The binder, an antibody Fv, covers a largely helical face of its target, the Core-binding (CB) domain-containing protein from Oscillospiraceae, along with two loops at the edge of that face. The patch is mostly polar, offering threonine, serine, asparagine, lysine and acidic side chains, with a few aromatic and aliphatic residues between them.

Target sequence: MEELFKEWLANHTTLSANSVYKYSRAIVSISNDMISEKVLSASLYTITSSGDLTPLIKEIYSNASFMQKDKRGNKMYSNALNHYYDFLKER

Starting binder, heavy then light chain: VH: EVKLVESGGGLVKLGGSLKLSCAASGFTFSDSAMSWVRQTPEKRLELVAAINYDGSRTYYPDTVKGLFTISRDNAKNTLYLQMSRLKSEDTALYYCTRSDIDSDDPSMLGYWGQGTSVTVSS VL: DIVLTQSTSSLSASLGDRVTITCRASQDILISLSWYQQRPDGTVKLLIYYVDELYSGVPSRFSGSGSGTDYSLTITNLEQEDIATYFCQQRNSNGFFTFGGGTKLEIK

The predicted pose of the binder on its target:
């Protein structure tokens, strides 16, 4: 899903190449952190529908470590989740 | 000081054409995504067109796709909107807007011009 | 297209009041919600982005909240300069965005 997400961002958004890379890699970072915290069992890139993603986002937002990292990053990680959500809705 | 000055509005007949300009100053124009947003007589705000920092990407809602063209000249610090086949529904105050927060995101409308009025008459 | 509904088109309040303006989305918009102020002279300013982030230079008496489909703008200690129309906005990654219909705030 990562390559499909990158292609979608590059072709269907106004994002720069640097931002496309940044957001696609942010999903990996979130996935690794949430697997380590036992919030997720697998990468978010295994999720192929927006309906399945929504409850996982809610669980991620309940994690204090994520919320701290996201706040320090000026919501960059929340925005990456938002972009992935939009991708799943529109693919 | 960031300044956005729209021009080129006026009265135009149904089916006519008009080109709007927005002169930008007080910032590095080529670093920002830009948009045209209009306010209808009913006071509704609507996206008209959006463009990324170098003009390589644009977005149009279906209502104007194929009819309006957003463009930019980064050497002249100017944003444009070419409008064609104008309808009564295109009567509005047209704002030039500049992104802030995330320069790649034309929806983060940190700065707005004063607007230029377009009236489409039968 | 995502529809934003501001169910209250006009609101009257007294100086010093707390007011809350609501915005409902036709589907989940996560953090893609912003608030704008349009003053009577037509001047438009960004107030809040990413649901609850205060834009630079905006007084701290403004705050945003919400999730899913339900979002709010709260103004505490209402001042005369807060007479304006308030619009919510949602955005999509593809560059599309829509506005709510606006809520006009008046001081009685």
């Amino acid at each position: 899903m990562e390559e499909l997400f990158k292609e979608w961002l590059a072709n269907h958004t106004t994002l720069s190449a640097n931002s496309v890379y940044k957001y696609s890699r942010a999903i990996v970072s979130i996935s690794n952190d949430m697997i380590s915290e036992k919030v997720l069992s697998a990468s978010l890139y295994t999720i192929t529908s927006s309906g399945d993603l929504t409850p996982l986002i809610k669980e991620i937002y309940s994690n204090a470590s994520f919320m701290q990292k996201d706040k320090r990053g000026n919501k960059m990680y929340s925005n990456a989740l938002n972009h992935y959500y939009d991708f799943l809705k529109e693919r | 000081e960031v300044k956005l000055v729209e021009s080129g509005g006026g009265l135009v007949k149904l089916g006519g054409s008009l080109k709007l300009s927005c002169a930008a100053s007080g910032f590095t124009f080529s670093d920002s995504a830009m948009s045209w947003v209009r306010q209808t007589p009913e006071k509704r705000l609507e996206l008209v067109a959006a463009i990324n920092y170098d003009g390589s990407r644009t977005y149009y809602p279906d209502t104007v796709k194929g009819l309006f063209t957003i463009s930019r000249d980064n050497a002249k610090n100017t944003l444009y909107l070419q409008m064609s086949r104008l309808k009564s529904e295109d009567t509005a105050l047209y704002y030039c807007t500049r992104s802030d927060i995330d320069s790649d995101d034309p929806s983060m409308l940190g700065y707005w011009g004063q607007g230029t009025s377009v009236t489409v008459s039968s | 297209d995502i529809v934003l509904t501001q169910s209250t088109s006009s609101l009257s309040a007294s100086l010093g009041d707390r007011v809350t303006i609501t915005c409902r989305a036709s589907q989940d918009i996560l953090i893609s919600l912003s608030w704008y102020q349009q003053r009577p002279d037509g001047t438009v300013k960004l107030l809040i982005y990413y649901v609850d982030e205060l834009y630079s230079g905006v007084p701290s008496r403004f705050s945003g909240s919400g999730s899913g489909t339900d979002y709010s703008l709260t103004i505490t200690n209402l001042e005369q300069e807060d007479i304006a129309t308030y619009f919510c906005q949602q955005r999509n990654s593809n560059g599309f965005f829509t506005f709510g219909g606006g809520t006009k705030l008046e001081i009685k």

Binder residues carry the prefix H: or L: and are numbered sequentially along each chain; residues without a prefix belong to the target. All structures and binding outcomes below are calculated, and none has been tested at the bench.

In the starting model, the heavy chain holds the loop around T14. H:N52, H:R57 and H:P106 pack there, H:R57 also hydrogen-bonds to the backbone of A10 and N11, and H:D104 hydrogen-bonds to S16 and S19. H:D102 reaches Y23. The light chain covers the helices: L:L30 and L:I31 pack around N82, L:D52 and L:E53 form salt bridges with K75, and L:S93 sits among W8, H83 and D86. This starting binder is the first baseline.

**Candidate 1: H:N52S, L:D28G, L:S93G**

The H:N52S, L:D28G and L:S93G change is predicted to hurt binding badly. In the baseline, H:N52 (CDR-H2) packs on T14, L:D28 (CDR-L1) only grazes T54, Y85 and K89, and L:S93 (CDR-L3) packs on W8, H83 and D86 while hydrogen-bonding to H83 and D86. The model cannot settle the mutant on the target, so no new contacts can be read. A likely contributor is L:S93G, since glycine has no hydroxyl to offer H83 or D86. The baseline stays.

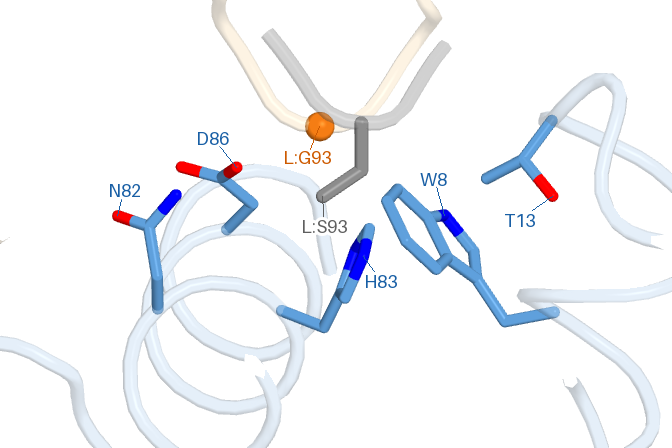
Close-up of L:S93G near W8, T13, N82, H83 and D86, with the old side chain gray, the new one orange and the target's residues blue. The close-ups each come from a single predicted structure, whose polar contacts are dashed; the discussion ignores those that don't recur across predictions.

**Candidate 2: H:D102Y, L:I31V, L:N94K**

After H:D102Y, L:I31V and L:N94K, the binder is predicted to hold on to the target far more loosely than the baseline does. H:D102 (CDR-H3) loses its hydrogen bond to Y23, and the tyrosine finds no stable partner. L:V31 (CDR-L1) still packs on S78 and N79 but gives up N82, including a backbone hydrogen bond. L:K94 (CDR-L3) makes only marginal contacts, as L:N94 did. The whole pose shifts, and H:D104 loses its backbone hydrogen bond to T14. Valine's smaller side chain may explain the thinner packing at L:31. The baseline is retained.

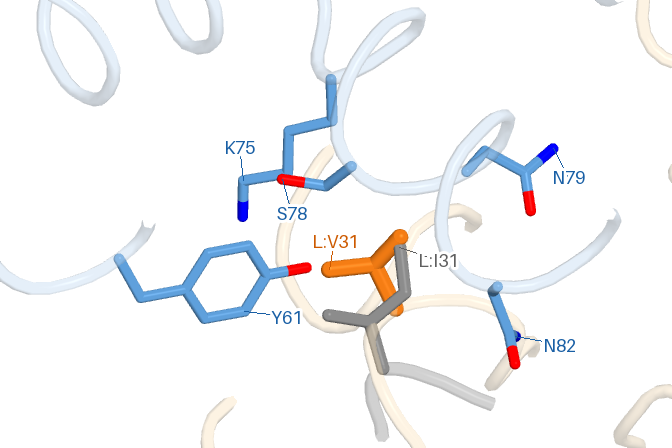
Close-up of L:I31V near Y61, K75, S78, N79 and N82.

**Candidate 3: L:D28S, L:I31G**

When introduced into this binder, L:D28S and L:I31G are predicted to impair binding to the target severely. Both lie in CDR-L1. L:D28 contributes little contact in the baseline, whereas L:I31 packs on S78, N79 and N82. No reliable placement emerges for the mutant. Glycine removes the entire hydrophobic side chain at L:31, which probably matters, although L:D28S cannot be excluded. The baseline does not change.

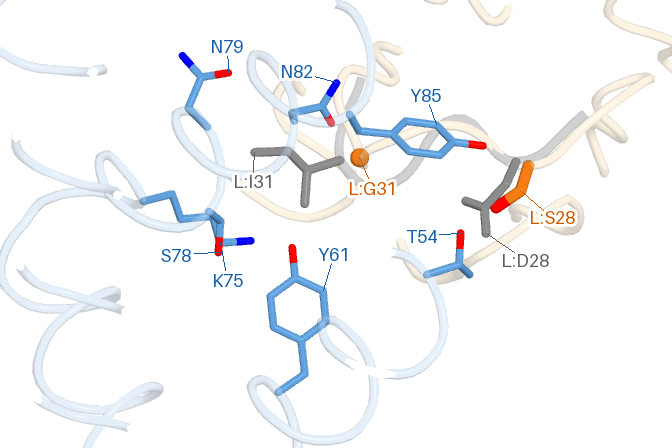
Close-up of L:I31G and L:D28S, laid onto the baseline's pose, near T54, Y61, K75, S78, N79, N82 and Y85.

**Candidate 4: H:N52L, H:R57N**

Should H:N52L and H:R57N be made, recognition of the target is expected to deteriorate sharply. Both positions are in CDR-H2 and pack on T14, and H:R57 also hydrogen-bonds to the backbone of A10 and N11. The prediction gives no dependable arrangement for either replacement. Asparagine is shorter than arginine and uncharged, so it may not replace that reach. The two mutations are not separated here, and neither is carried forward.

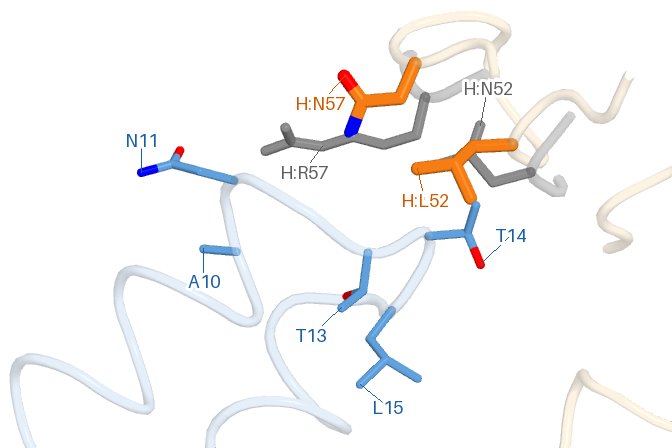
Close-up of H:R57N and H:N52L, laid onto the baseline's pose, near A10, N11, T13, T14 and L15.

**Candidate 5: H:D104Y, L:L30H, L:N92E**

The H:D104Y, L:L30H and L:N92E change is predicted to hurt binding badly. H:D104 (CDR-H3) packs on L15 and S16 and hydrogen-bonds to S16 and S19; L:L30 (CDR-L1) packs on I57, N82 and Y85; L:N92 (CDR-L3) hydrogen-bonds to E90. None of the replacements is positioned with confidence. At L:92, a glutamate would bring negative charge towards the acidic E90, a plausible source of repulsion. The baseline stands.

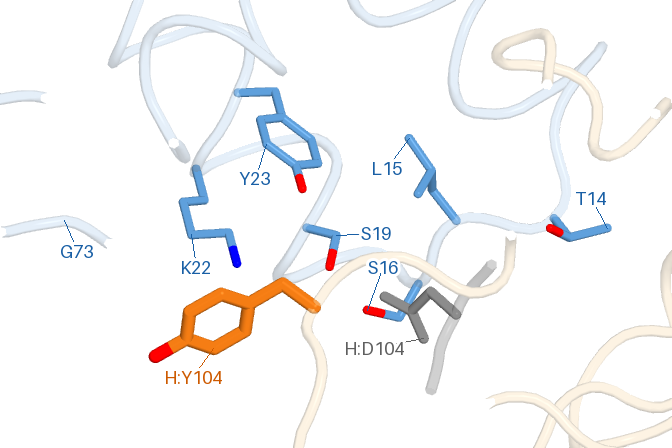
Close-up of H:D104Y, laid onto the baseline's pose, near T14, L15, S16, S19, K22, Y23 and G73.

**Candidate 6: H:P106G, L:E53D, L:N94D**

After H:P106G, L:E53D and L:N94D, the binder is predicted to grip the target far more loosely than the baseline does. H:P106 (CDR-H3) packs on T14, L:E53 (CDR-L2) packs on K75 and forms a salt bridge with it, and L:N94 (CDR-L3) touches H12 and T13 only lightly. The mutant's interface remains unresolved. Aspartate keeps the charge at L:53 but is shorter, so it may meet K75 less well. The three mutations are set aside.

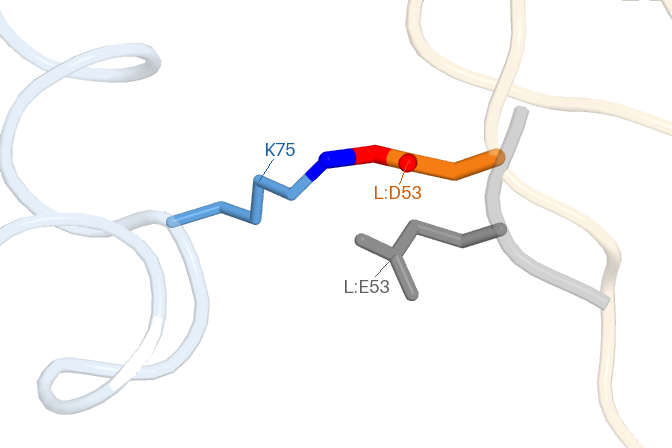
Close-up of L:E53D near K75.

**Candidate 7: H:D104P, L:S32R**

When introduced into this binder, H:D104P and L:S32R are predicted to impair binding to the target severely. The first removes the aspartate that hydrogen-bonds to S16 and S19; the second replaces a small CDR-L1 serine that hydrogen-bonds to N82. The new contacts are too uncertain to describe. Proline's side chain cannot hydrogen-bond, which would cost the S16 and S19 contacts. The baseline is kept.

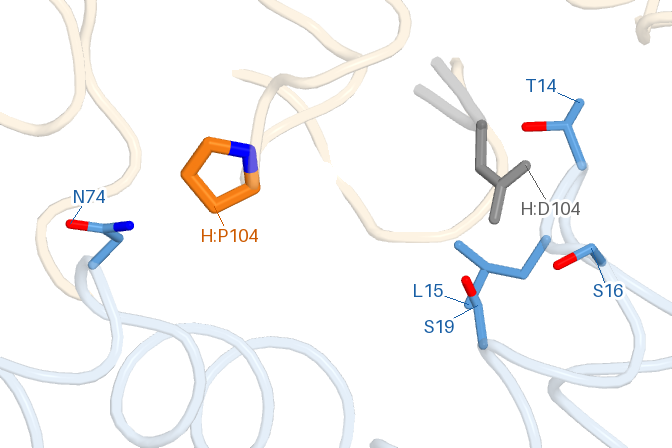
Close-up of H:D104P, laid onto the baseline's pose, near T14, L15, S16, S19 and N74.

**Candidate 8: H:D104Y, L:Q27S**

Should H:D104Y and L:Q27S be made, recognition of the target is expected to deteriorate sharply. H:D104 again gives way to a bulky aromatic residue, while L:Q27 (CDR-L1), which hydrogen-bonds to K89, becomes a serine. The model offers no trustworthy interface. Serine is polar but much shorter than glutamine, so it may fall short of K89. The earlier binder remains the baseline.

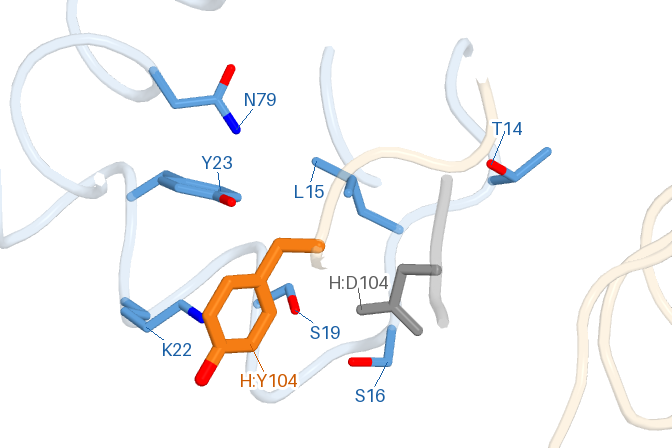
Close-up of H:D104Y, laid onto the baseline's pose, near T14, L15, S16, S19, K22, Y23 and N79.

**Candidate 9: L:S32I, L:E53D**

The L:S32I and L:E53D change is predicted to hurt binding badly. In the baseline, L:S32 hydrogen-bonds to N82 and L:E53 pairs with K75. Neither new side chain can be located reliably. Isoleucine's side chain cannot form hydrogen bonds, so the one L:S32 makes to N82 is probably lost. How much each mutation costs is unclear, and the baseline carries on unaltered.

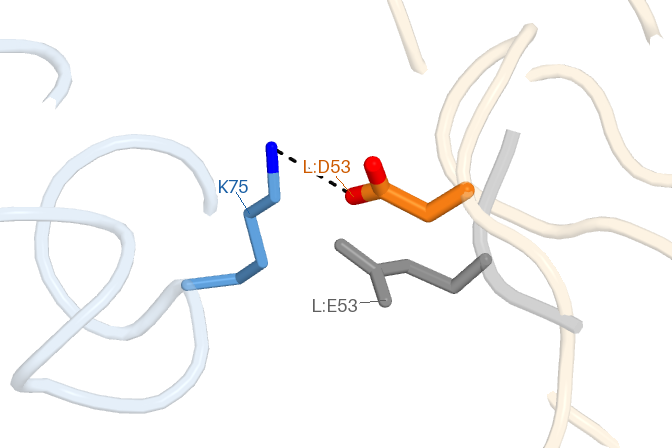
Close-up of L:E53D near K75.

**Candidate 10: H:D104N, L:Q27L**

After H:D104N and L:Q27L, the binder is predicted to hold on to the target far more loosely than the baseline does. Asparagine is close to aspartate in size and still polar, but uncharged. Leucine at L:27 has no polar group with which to keep the hydrogen bond to K89, a likely part of the loss. The mutant's contacts stay undefined, so the shares cannot be divided. The baseline is unchanged.

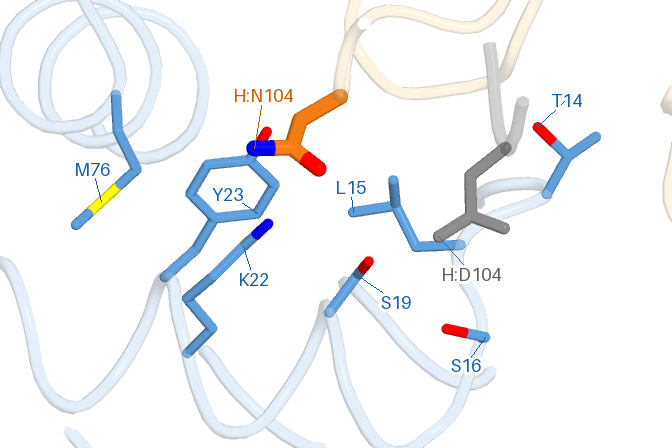
Close-up of H:D104N, laid onto the baseline's pose, near T14, L15, S16, S19, K22, Y23 and M76.

**Candidate 11: L:D28L, L:S93F**

When introduced into this binder, L:D28L and L:S93F are predicted to improve binding to the target. L:L28 now packs on Y85, which the aspartate only brushed. L:F93 exchanges the serine's hydrogen bonds to H83 and D86 for packing on W8, H12, D86 and E90. Hydrogen bonds from L:I31 and L:S32 to N82 and from L:Y50 to N79 disappear, while H:Y59 gains packing on T14. Added hydrophobic contact may outweigh these losses, but the two mutations are not tested apart. Both enter the new baseline.

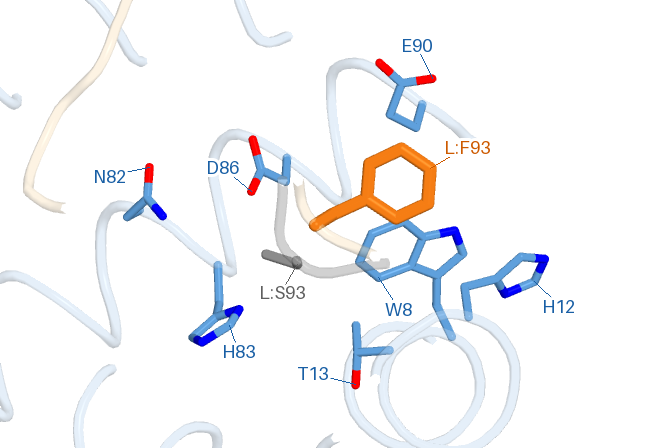
Close-up of L:S93F near W8, H12, T13, N82, H83, D86 and E90.

**Candidate 12: L:L28E, L:L30I, L:Y50F**

Should L:L28E, L:L30I and L:Y50F be made, recognition of the target is expected to deteriorate sharply. L:E28 loses the packing on Y85 and only skims T54 and K58. L:I30 keeps N82 and Y85 but drops I57. L:F50 (CDR-L2) retains its packing on K75 and N79 and its backbone hydrogen bond to K75. The charged glutamate is probably a poor substitute for leucine beside Y85. The baseline keeps L:L28, L:L30, L:Y50 and L:F93.

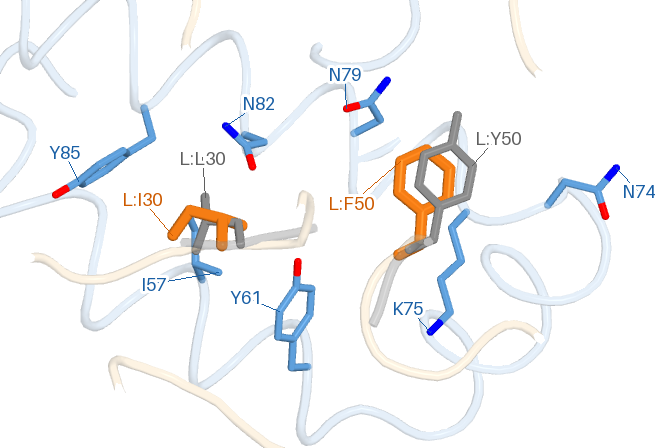
Close-up of L:L30I and L:Y50F near I57, Y61, N74, K75, N79, N82 and Y85.

**Candidate 13: L:L30I, L:Y50F, L:F93S**

The L:L30I, L:Y50F and L:F93S change is predicted to help binding. L:I30 packs on I57, L81, N82 and Y85 and gains a backbone hydrogen bond to Y61. L:F50 preserves the tyrosine's contacts. L:S93 returns to W8, H83 and D86, recovering its hydrogen bonds, and L:I31 and L:S32 regain backbone hydrogen bonds to N82. H:Y59 loses T14. The small, polar serine seems to suit the H83 and D86 pocket, though no single mutation can claim the gain. All three join the baseline, which keeps L:L28.

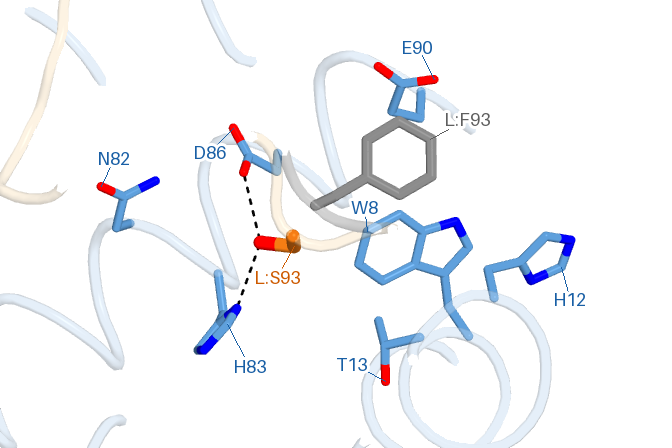
Close-up of L:F93S near W8, H12, T13, N82, H83, D86 and E90.

**Candidate 14: H:R57N, L:F50N, L:S93R**

After H:R57N, L:F50N and L:S93R, the binder is predicted to hold on to the target far more loosely than the baseline does. H:N57 still hydrogen-bonds to the target's backbone, at A10 and T13, but no longer packs on N11 and T14. L:N50 gains a hydrogen bond to N79 while losing packing there. L:R93 forms a salt bridge with E90 but abandons W8, H83 and D86. One new charge pair apparently does not repay the contacts lost across the interface. The baseline is kept.

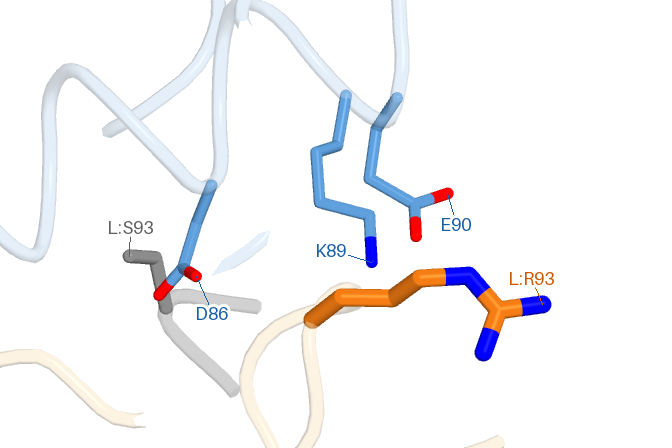
Close-up of L:S93R near D86, K89 and E90, with the old binder laid onto the new pose.

**Candidate 15: H:Y53L, L:L28V**

When introduced into this binder, H:Y53L and L:L28V are predicted to improve binding to the target. The contacts do not explain why. H:53 (CDR-H2) has no lasting target contact before or after, and L:V28 touches T54 and Y85 more lightly than leucine did. Both mutations enter the baseline, their separate effects unknown.

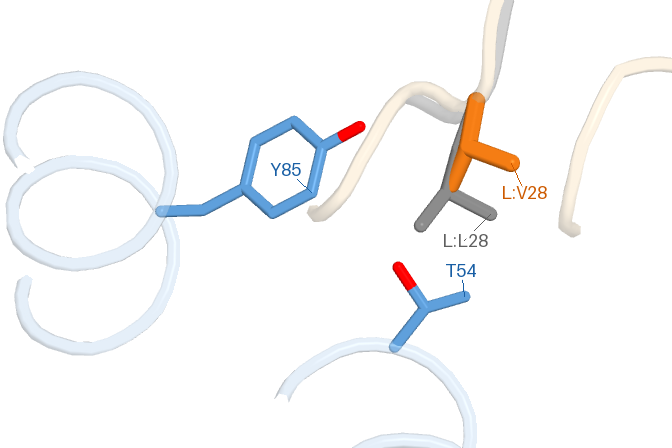
Close-up of L:L28V near T54 and Y85.

**Candidate 16: L:F50Y, L:R91Y, L:S93G**

Should L:F50Y, L:R91Y and L:S93G be made, recognition of the target is expected to deteriorate sharply. L:Y50 loses packing on N79, L:Y91 (CDR-L3) loses arginine's hydrogen bond to N79, and L:G93 barely meets H83 and D86. L:I30 also gives up Y61 and L81. Glycine's missing side chain probably accounts for the losses at L:93, but the overall effect is shared. The baseline is not replaced.

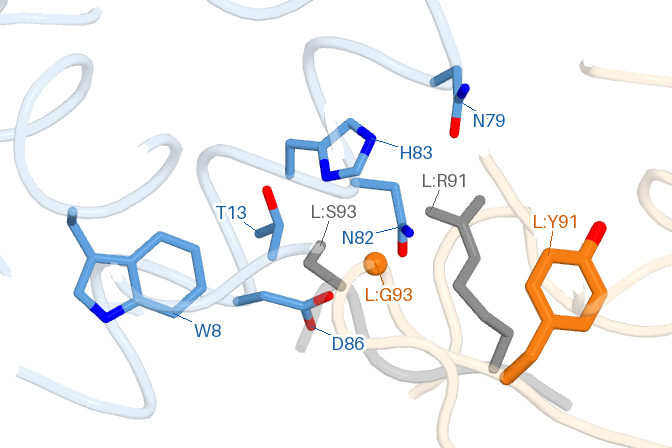
Close-up of L:S93G and L:R91Y near W8, T13, N79, N82, H83 and D86.

**The final binder**

The best binder overall is candidate 15, predicted to bind far better than the start. It differs from the starting binder by H:Y53L, L:D28V, L:L30I and L:Y50F.

Final sequence, heavy then light chain: VH: EVKLVESGGGLVKLGGSLKLSCAASGFTFSDSAMSWVRQTPEKRLELVAAINLDGSRTYYPDTVKGLFTISRDNAKNTLYLQMSRLKSEDTALYYCTRSDIDSDDPSMLGYWGQGTSVTVSS VL: DIVLTQSTSSLSASLGDRVTITCRASQVIIISLSWYQQRPDGTVKLLIYFVDELYSGVPSRFSGSGSGTDYSLTITNLEQEDIATYFCQQRNSNGFFTFGGGTKLEIK

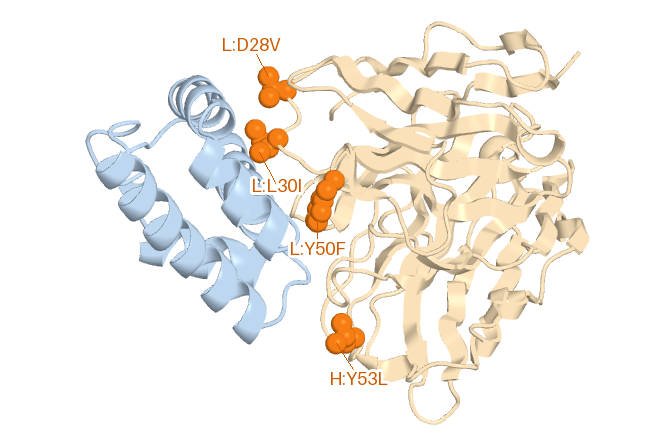
The whole final complex, with the target pale blue, the binder pale orange and the side chains that differ from the start shown as orange spheres.

**What this target wants from a binder**

The predictions favor an acid at H:104, facing S16 and S19; tyrosine, proline and asparagine all accompany large predicted losses there, though always alongside another mutation. H:R57 and H:N52 also look worth keeping near T14, as does H:P106, on thinner evidence.

On the light chain, they favor aliphatic side chains at L:30 and L:31 against I57, N82 and Y85, and a small serine at L:93 among W8, H83 and D86. Phenylalanine is tolerated at L:93 in one improved binder, but glycine and arginine appear only in much weaker ones. L:28 seems to accept leucine or valine better than glycine, serine or glutamate. Phenylalanine at L:50 keeps the packing on K75 and N79. L:E53, beside K75, is best left at its full length, and L:Q27, L:S32, L:R91 and L:N92 are best left as polar partners for K89, N82, N79 and E90.

What to avoid, on these predictions, is trimming contact side chains to glycine, placing an acid near E90, or giving up several polar contacts for one new salt bridge. Because every candidate combines mutations, these remain leanings, not isolated effects.